# Nanobody binder to an HMA domain-containing protein from Candidatus Dojkabacteria bacterium

Target: MEKTIKVNGMHCNACVMLIRIELEENGFEKNIDSINLLEDNKGQVKVINIKDEDETKIISLINNLDNYEVI

Starting nanobody: QVQLQESGGGLVQAGGSLRLSCAVSGIPSGNYVGYWYRQAPGKQRELVAIILRDGDTGYADSAKGRFTISRDNTKNTVYLQMDNLKPEDTAVYYCNAYHGGAHYWGQGTQVTVSS

Co-folded model of the target and the binder:
Amino acid sequence: MEKTIKVNGMHCNACVMLIRIELEENGFEKNIDSINLLEDNKGQVKVINIKDEDETKIISLINNLDNYEVI
Amino acid sequence: QVQLQESGGGLVQAGGSLRLSCAVSGIPSGNYVGYWYRQAPGKQRELVAIILRDGDTGYADSAKGRFTISRDNTKNTVYLQMDNLKPEDTAVYYCNAYHGGAHYWGQGTQVTVSS
């Protein structure tokens, strides 16, 4: 399954690094297709080869970081 | 037992410099991602800088060009060199080590920049 996860609070490359590290450290390294900045302090996390329970876990990991919110 | 101890904070005039240290114990040197965060009074805690296990670094926009994160593996210590300090840099600075799926926090060190 592929998913694009929209995130509020992403405004710089350090934000991309932080989210990438969080996902990699929790076993999702090979599931990251891309992490990109968008306009208006938003970004997107594209994930591949995931199950439904993986999506819920990924969203929780991002939401637990300071200053980020999955939309 | 993982412990992080920040030091090097203090009062400094605008335009000055400080070097913060974060002594890490309980994690093998170089086997964690290092972070510096800061929190000003009444504000949310914000990321300042990242150092990866391989030594690559990242900076928040507010820190670029003025702050440098580094690590000394012989001392198991993470540093934040802060140059050209401004009053808006006034905050409690926290180090964080990310190892084994867990974030470990220090207790923070106060940095106060007067105009």
């Amino acid at each position: 399954m592929e998913k694009t996860i929209k995130v509020n609070g992403m405004h710089c490359n350090a934000c991309v690094m932080l989210i990438r590290i969080e996902l990699e450290e929790n076993g999702f390294e090979k599931n990251i297709d891309s992490i990109n900045l968008l306009e208006d302090n938003k970004g997107q996390v594209k994930v591949i080869n995931i199950k439904d329970e993986d999506e819920t876990k990924i969203i929780s990991l991002i939401n637990n970081l300071d200053n980020y919110e999955v939309i | 037992q993982v412990q992080l101890q920040e030091s090097g904070g203090g009062l400094v005039q605008a335009g000055g410099s400080l070097r913060l240290s974060c002594a890490v114990s309980g994690i093998p040197s170089g086997n964690y991602v290092g972070y510096w965060y800061r929190q000003a009074p009444g504000k949310q805690r914000e990321l300042v800088a990242i150092i990866l296990r391989d030594g690559d670094t990242g900076y928040a926009d507010s820190a670029k060009g003025r702050f440098t994160i580094s690590r000394d593996n012989t001392k198991n210590t993470v540093y934040l060199q802060m140059d050209n300090l401004k009053p808006e840099d006034t905050a409690v600075y926290y180090c964080n080590a990310y190892h084994g799926g867990a974030h470990y926090w220090g207790q923070g060190t106060q940095v106060t920049v007067s105009s």

Everything below, structures and outcomes alike, was computed from a model's scoring of the interface, and no binding was measured. Residues are numbered sequentially along each chain, not by an antibody scheme.

## CDR2 beside Ala14, Met17 and Ile21

Step 1 made two replacements in CDR2, glycine 58 to valine and tyrosine 59 to proline. In the baseline, Gly58 only grazed the target's Ala14 and Met17, and Tyr59 only grazed Ala14. The pair came out level in the prediction, so the baseline stayed as it was. Val58 now packed against Ala14 and Met17, while Pro59 made the same faint contact as the tyrosine. The added hydrophobic contact at 58 probably counted for little, or was offset by the change at 59; the pair cannot say which.

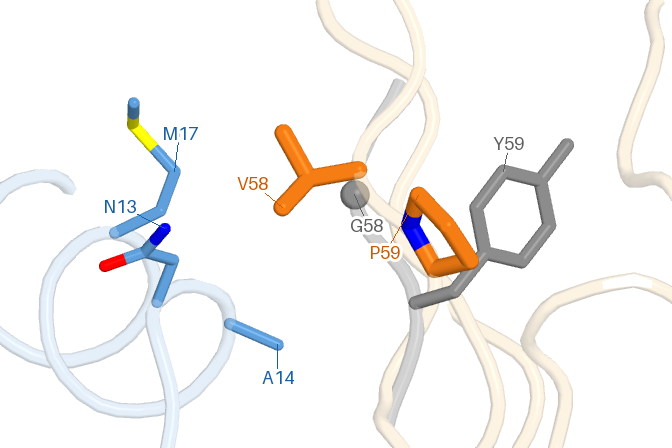
Close-up of glycine 58 to valine and tyrosine 59 to proline, with the old side chains in gray, the new ones in orange and the target's Asn13, Ala14 and Met17 in blue. Each close-up shows one of several predicted models, with close polar atoms joined by dashes; the discussion ignores those that don't recur across predictions.

Step 2 tried a single CDR2 replacement, leucine 52 to phenylalanine. Leu52 sat against the target's Met17 and Ile21. The variant was far inferior by the score, and the baseline was kept. The model offered no pose reliable enough to read contacts for Phe52. Phenylalanine is bulkier than leucine, so a shortage of room is a plausible cause.

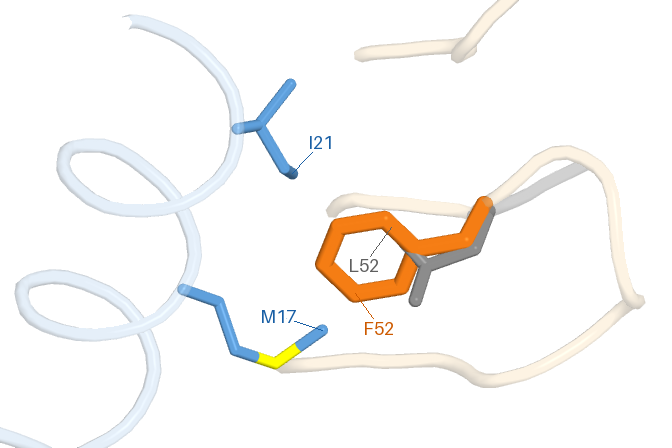
Close-up of leucine 52 to phenylalanine, the variant laid onto the earlier design's pose, near the target's Met17 and Ile21.

## CDR3 and CDR1 around Ile21, Glu22 and Glu25

Step 3 paired tyrosine 59 to serine in CDR2 with tyrosine 98 to arginine in CDR3. Tyr59 had only its light touch on the target's Ala14. Tyr98 did much more: it packed on the target's Ile21, Glu22 and Glu25 and hydrogen-bonded to Glu22 and Asn26. The calculation disfavored the pair, and it was dropped. On charge alone, an arginine near two glutamates might have looked promising. With no trustworthy pose for either new residue, the contacts cannot explain the result or divide it between the two replacements.

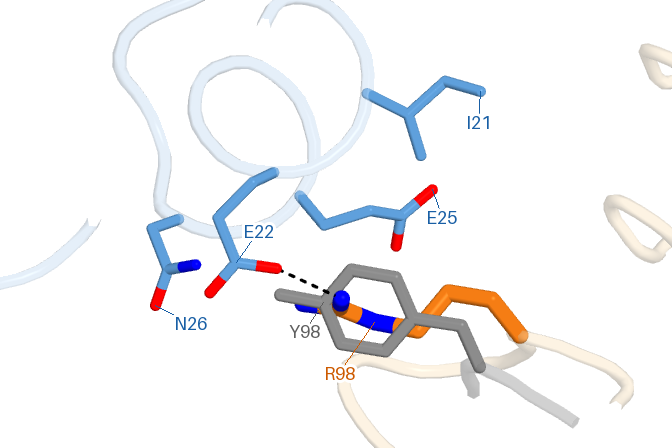
Close-up of tyrosine 98 to arginine, with the target's Ile21, Glu22, Glu25 and Asn26.

Step 4 replaced one small CDR3 residue with another, glycine 100 to serine. Gly100 lay at the edge of the target's Glu25, with little contact. The prediction moved neither way, and the baseline was retained. Ser100 made the same marginal contact, which fits so small a change in size.

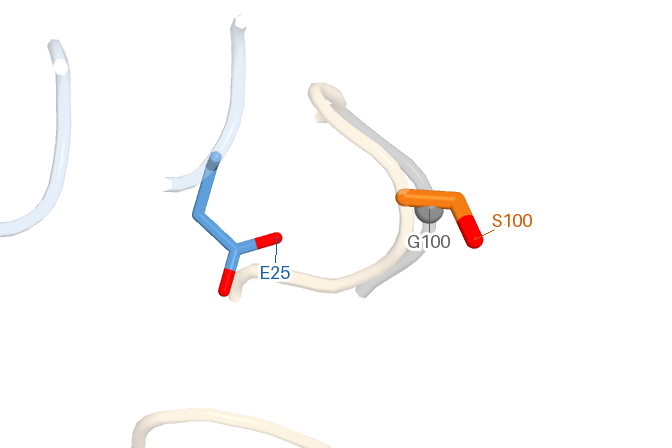
Close-up of glycine 100 to serine, beside the target's Glu25.

Step 5 combined valine 33 to alanine in CDR1 with tyrosine 59 to serine in CDR2. Val33 packed on the target's Ile21, and Tyr59 brushed Ala14. Together they were predicted to diminish binding by a wide margin, so neither was carried forward. No dependable contacts were available for the variant. Alanine offers less hydrophobic surface than valine, which may have weakened the predicted hold on Ile21, but the serine was there too.

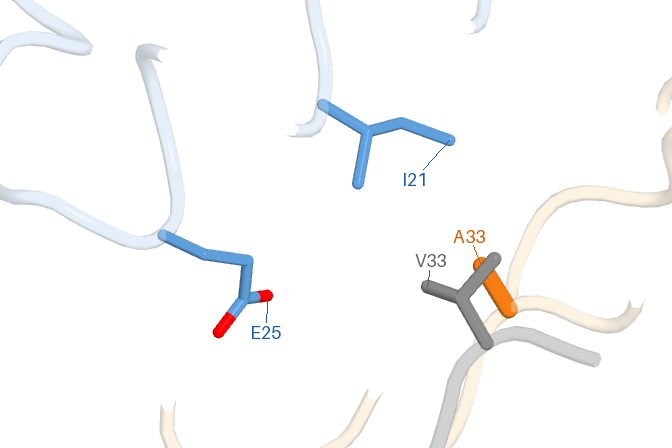
Close-up of valine 33 to alanine, with the target's Ile21 and Glu25.

Step 6 returned to CDR3 with tyrosine 98 to phenylalanine, a replacement that removes only the hydroxyl group. Tyr98 still had its packing on the target's Ile21, Glu22 and Glu25 and its hydrogen bonds to Glu22 and Asn26. The variant was superior by the score and became the new baseline. Phe98 kept all three packing contacts and lost both hydrogen bonds. The aromatic ring therefore seems to matter more here than the hydroxyl, perhaps because a polar group is costly to bury.

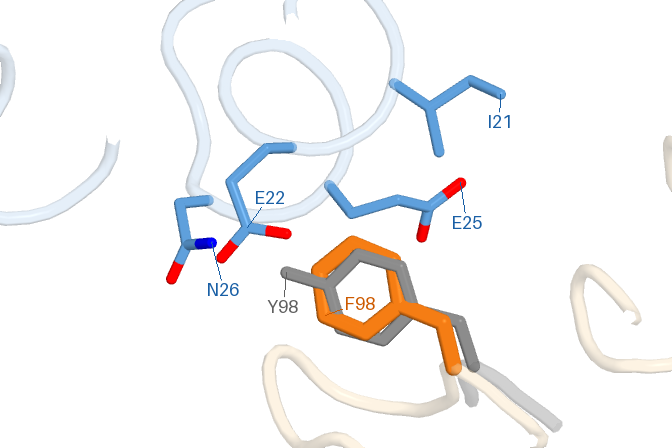
Close-up of tyrosine 98 to phenylalanine, with the target's Ile21, Glu22, Glu25 and Asn26.

## CDR2 over the Met17, Leu18 and Ile21 surface

Step 7 enlarged two CDR2 residues at once, isoleucine 50 to phenylalanine and glycine 58 to leucine. Ile50 packed on the target's Met17, Leu18 and Ile21, while Gly58 just reached Met17. The pair came out far behind in the prediction, and the baseline from step 6 stood. Neither new side chain had a pose worth interpreting. Both are larger than what they replaced, so crowding is a fair guess, though not one that can be pinned to either position.

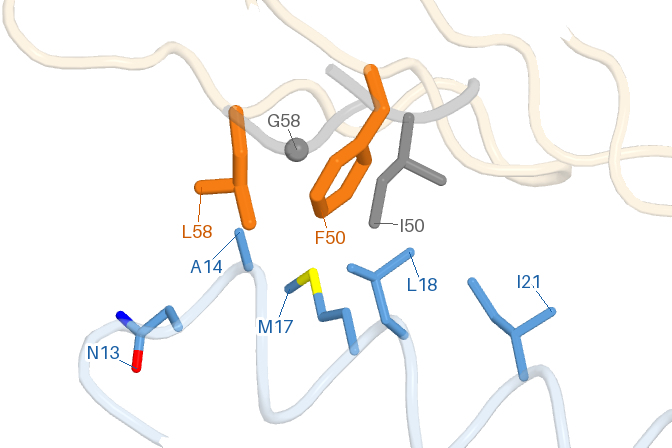
Close-up of isoleucine 50 to phenylalanine and glycine 58 to leucine, with the target's Asn13, Ala14, Met17, Leu18 and Ile21.

Step 8 tested position 58 alone, glycine 58 to aspartate. The glycine made only slight contact with the target's Met17. The calculation strongly disfavored the aspartate, and the glycine stayed. The model could not place the variant with confidence. A negative charge next to a hydrophobic methionine is a likely reason.

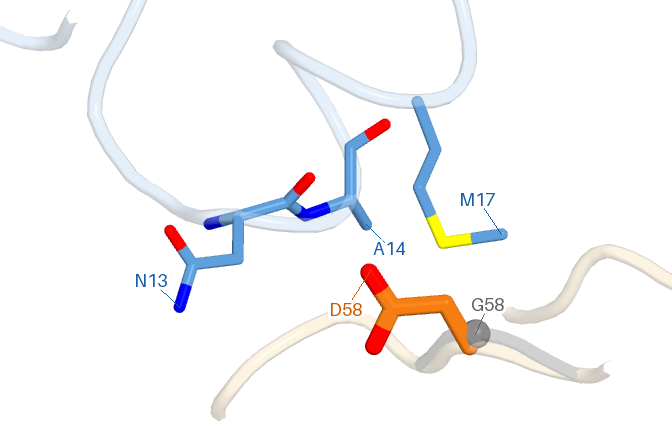
Close-up of glycine 58 to aspartate, the variant laid onto the earlier design's pose, near the target's Asn13, Ala14 and Met17.

Step 9 tested position 50 alone, isoleucine 50 to tryptophan. Ile50 held the same three contacts, with the target's Met17, Leu18 and Ile21. Tryptophan was predicted to diminish binding severely, and the baseline did not change. Again there was no secure pose to examine. Tryptophan is much larger than isoleucine, and it probably asked for more space than this spot has.

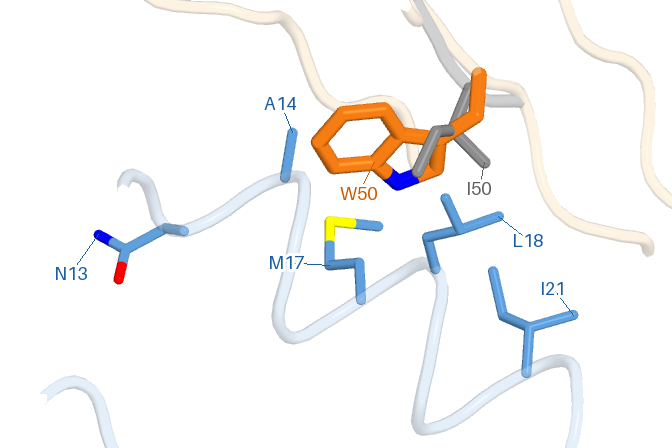
Close-up of isoleucine 50 to tryptophan, the variant laid onto the earlier design's pose, with the target's Asn13, Ala14, Met17, Leu18 and Ile21.

Step 10 went back to position 52 with leucine 52 to methionine. Leu52 packed on the target's Met17 and Ile21. By the score the two were practically equal, and the leucine was kept. Met52 packed on the same two residues, as might be expected when one flexible hydrophobic side chain stands in for another of similar size.

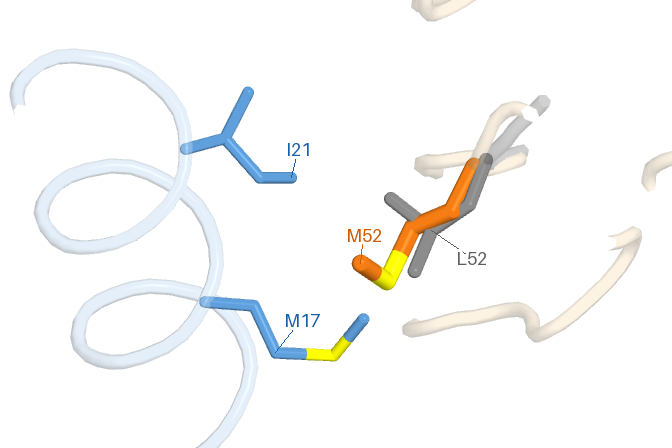
Close-up of leucine 52 to methionine, with the target's Met17 and Ile21.

Step 11 joined isoleucine 50 to proline in CDR2 with glycine 101 to lysine in CDR3. Ile50 packed on the target's Met17, Leu18 and Ile21; Gly101 lightly touched Glu25 and Asn26. The calculation favored the pair, and both replacements entered the baseline. Pro50 kept only Met17, whereas Lys101 now packed on Asn26. The longer lysine side chain may have supplied the gain, but the two were never tried apart, so the credit remains open.

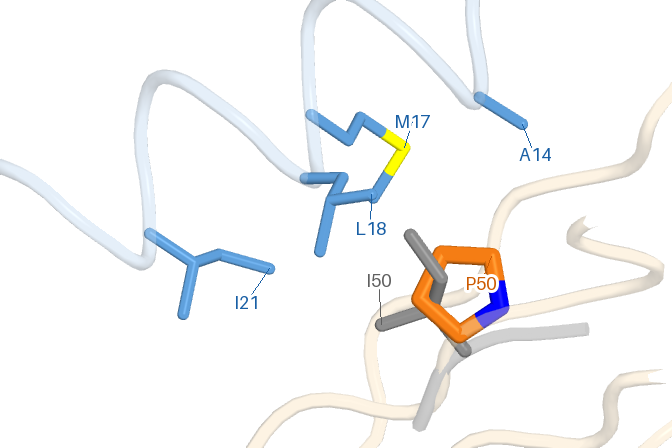
Close-up of isoleucine 50 to proline, with the target's Ala14, Met17, Leu18 and Ile21.

Step 12 changed tyrosine 59 to valine, this time with no partner. The tyrosine's only contact was its faint one with the target's Ala14. Valine came out behind in the prediction and was not adopted. Val59 touched Ala14 just as lightly, and the binder's Asp61 gained packing on the target's Cys12. Nothing in these contacts accounts for the loss.

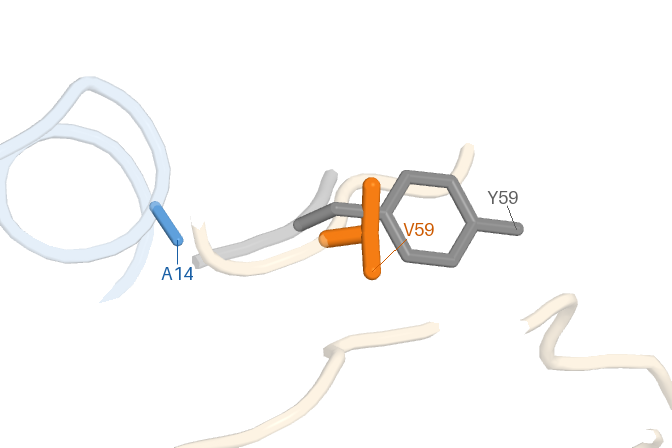
Close-up of tyrosine 59 to valine, beside the target's Ala14.

## CDR1, CDR2 and CDR3 across the helix surface

Step 13 altered two aromatic residues, tyrosine 35 to tryptophan in CDR1 and phenylalanine 98 to valine in CDR3. Tyr35 packed on the target's Leu18, and Phe98 on Ile21, Glu22 and Glu25. The double variant was far inferior by the score, leaving the baseline in place. Trp35 reached Met17 as well as Leu18, but Val98 kept only Glu25. The backbone of the binder's Gly100 gained a hydrogen bond to Glu25, and Lys101 lost its packing on Asn26. The smaller, non-aromatic valine probably covered too little of the target, though tryptophan's share is unknown.

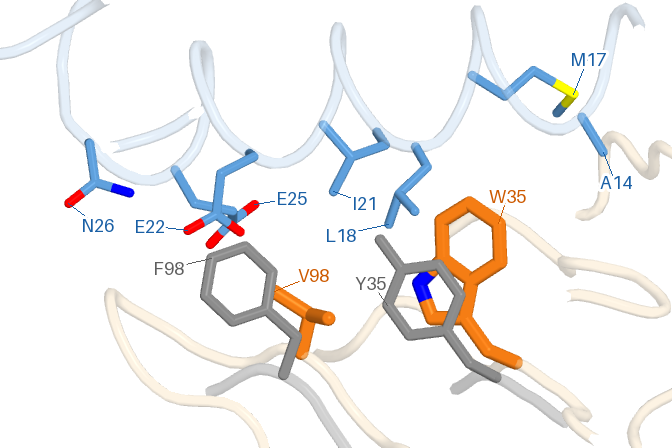
Close-up of phenylalanine 98 to valine and tyrosine 35 to tryptophan, with the target's Ala14, Met17, Leu18, Ile21, Glu22, Glu25 and Asn26.

Step 14 combined valine 33 to proline in CDR1 with glycine 58 to asparagine in CDR2. Val33 packed on the target's Ile21, and Gly58 had its slight contact with Met17. A steep drop in predicted binding followed, and the pair was discarded. The model settled on no clear pose, so the contacts leave the cause unexplained and the two replacements unseparated.

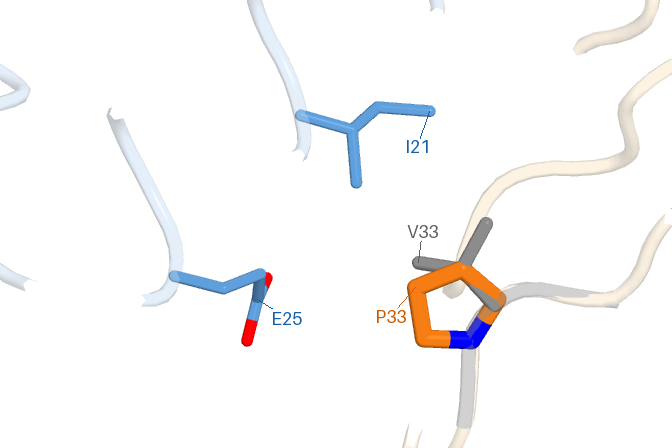
Close-up of valine 33 to proline, with the target's Ile21 and Glu25.

Step 15 placed a long, charged side chain at position 58, glycine 58 to arginine. The glycine still did no more than skim the target's Met17. Arginine was heavily disfavored by the calculation, and glycine remained. Arg58 did pack on Met17, Val33 gained contact with Glu25, and Pro50 gained contact with Ile21. Against that, Leu47 lost Ala14, Phe98 lost Ile21 and Lys101 lost Asn26. The bulky arginine seems to have gained its own contact at its neighbors' expense.

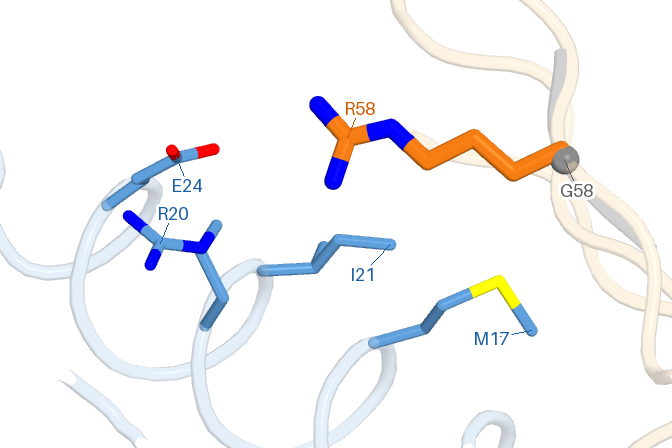
Close-up of glycine 58 to arginine, the old binder laid onto the new pose, with the target's Met17, Arg20, Ile21 and Glu24.

Step 16 replaced leucine 52 with threonine, smaller and more polar. Leu52 packed on the target's Met17 and Ile21. Threonine was predicted to boost binding, and it joined the baseline. Thr52 made only weak contact with the same two residues. The gain therefore did not come from added contact at this position, and the contacts do not show where it did come from.

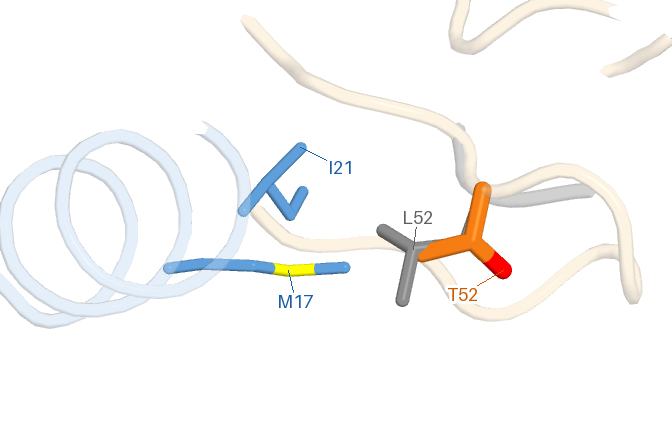
Close-up of leucine 52 to threonine, with the target's Met17 and Ile21.

Step 17 changed tyrosine 35 to lysine in CDR1. Tyr35 packed on the target's Leu18. Lysine fell far behind in the prediction, and the tyrosine was kept. Lys35 still packed on Leu18, so the contact itself survived. Setting a positive charge in place of an aromatic ring against a hydrophobic leucine is the probable fault.

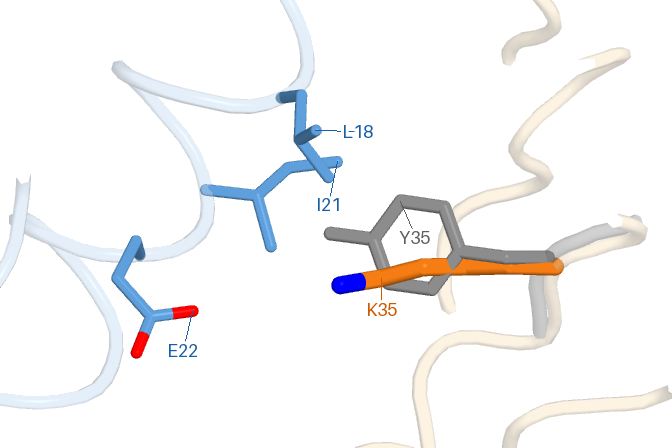
Close-up of tyrosine 35 to lysine, with the target's Leu18, Ile21 and Glu22.

## The whole interface

The best design was the one from step 16. It carried proline 50, threonine 52, phenylalanine 98 and lysine 101, and was far superior to the starting nanobody by the score.

Best design: QVQLQESGGGLVQAGGSLRLSCAVSGIPSGNYVGYWYRQAPGKQRELVAPITRDGDTGYADSAKGRFTISRDNTKNTVYLQMDNLKPEDTAVYYCNAFHGKAHYWGQGTQVTVSS

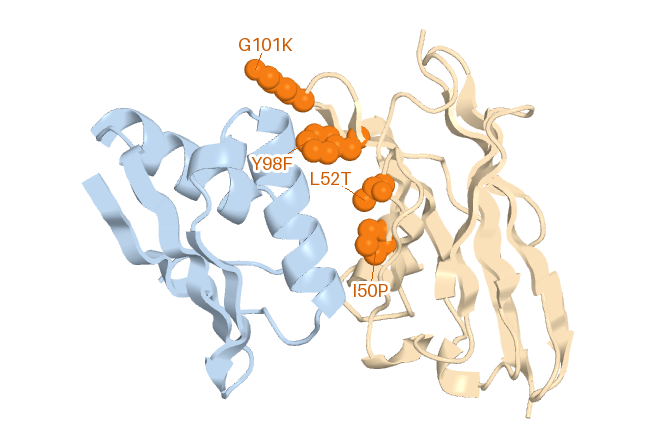
The whole final complex, with the target in pale blue, the binder in pale orange and the side chains that differ from the start as orange spheres.

## What this target wants from a binder

The predictions favor a compact, mostly hydrophobic binder surface over the target's Ala14, Met17, Leu18 and Ile21, with polar and charged partners around it. At position 98 they favor an aromatic ring, and phenylalanine over tyrosine. Valine and arginine there did poorly, but each came with a second replacement. Tyrosine suits position 35: lysine alone was much worse, and tryptophan was tested only in a losing pair. Valine 33 is best left alone, with the caution that both of its replacements also had partners.

In CDR2, bulk is the main thing to avoid. Position 52 accepted methionine and gained from threonine, but not from phenylalanine. Position 50 rejected tryptophan, while proline was favored in company with lysine 101. Glycine 58 should stay: aspartate and arginine each failed alone, and valine was merely neutral in a pair. Tyrosine 59 is also the safer choice, since valine alone was worse, although proline passed without loss beside valine 58.

Around this center, the final model pairs the binder's Arg45 with the target's Asp66, Arg53 with Glu25, and His103 with Glu22, while Gln44 packs on Asn67 and Leu47 on Ala14 and Leu18. None of these five was varied, so their worth is inferred from the modelled contacts alone.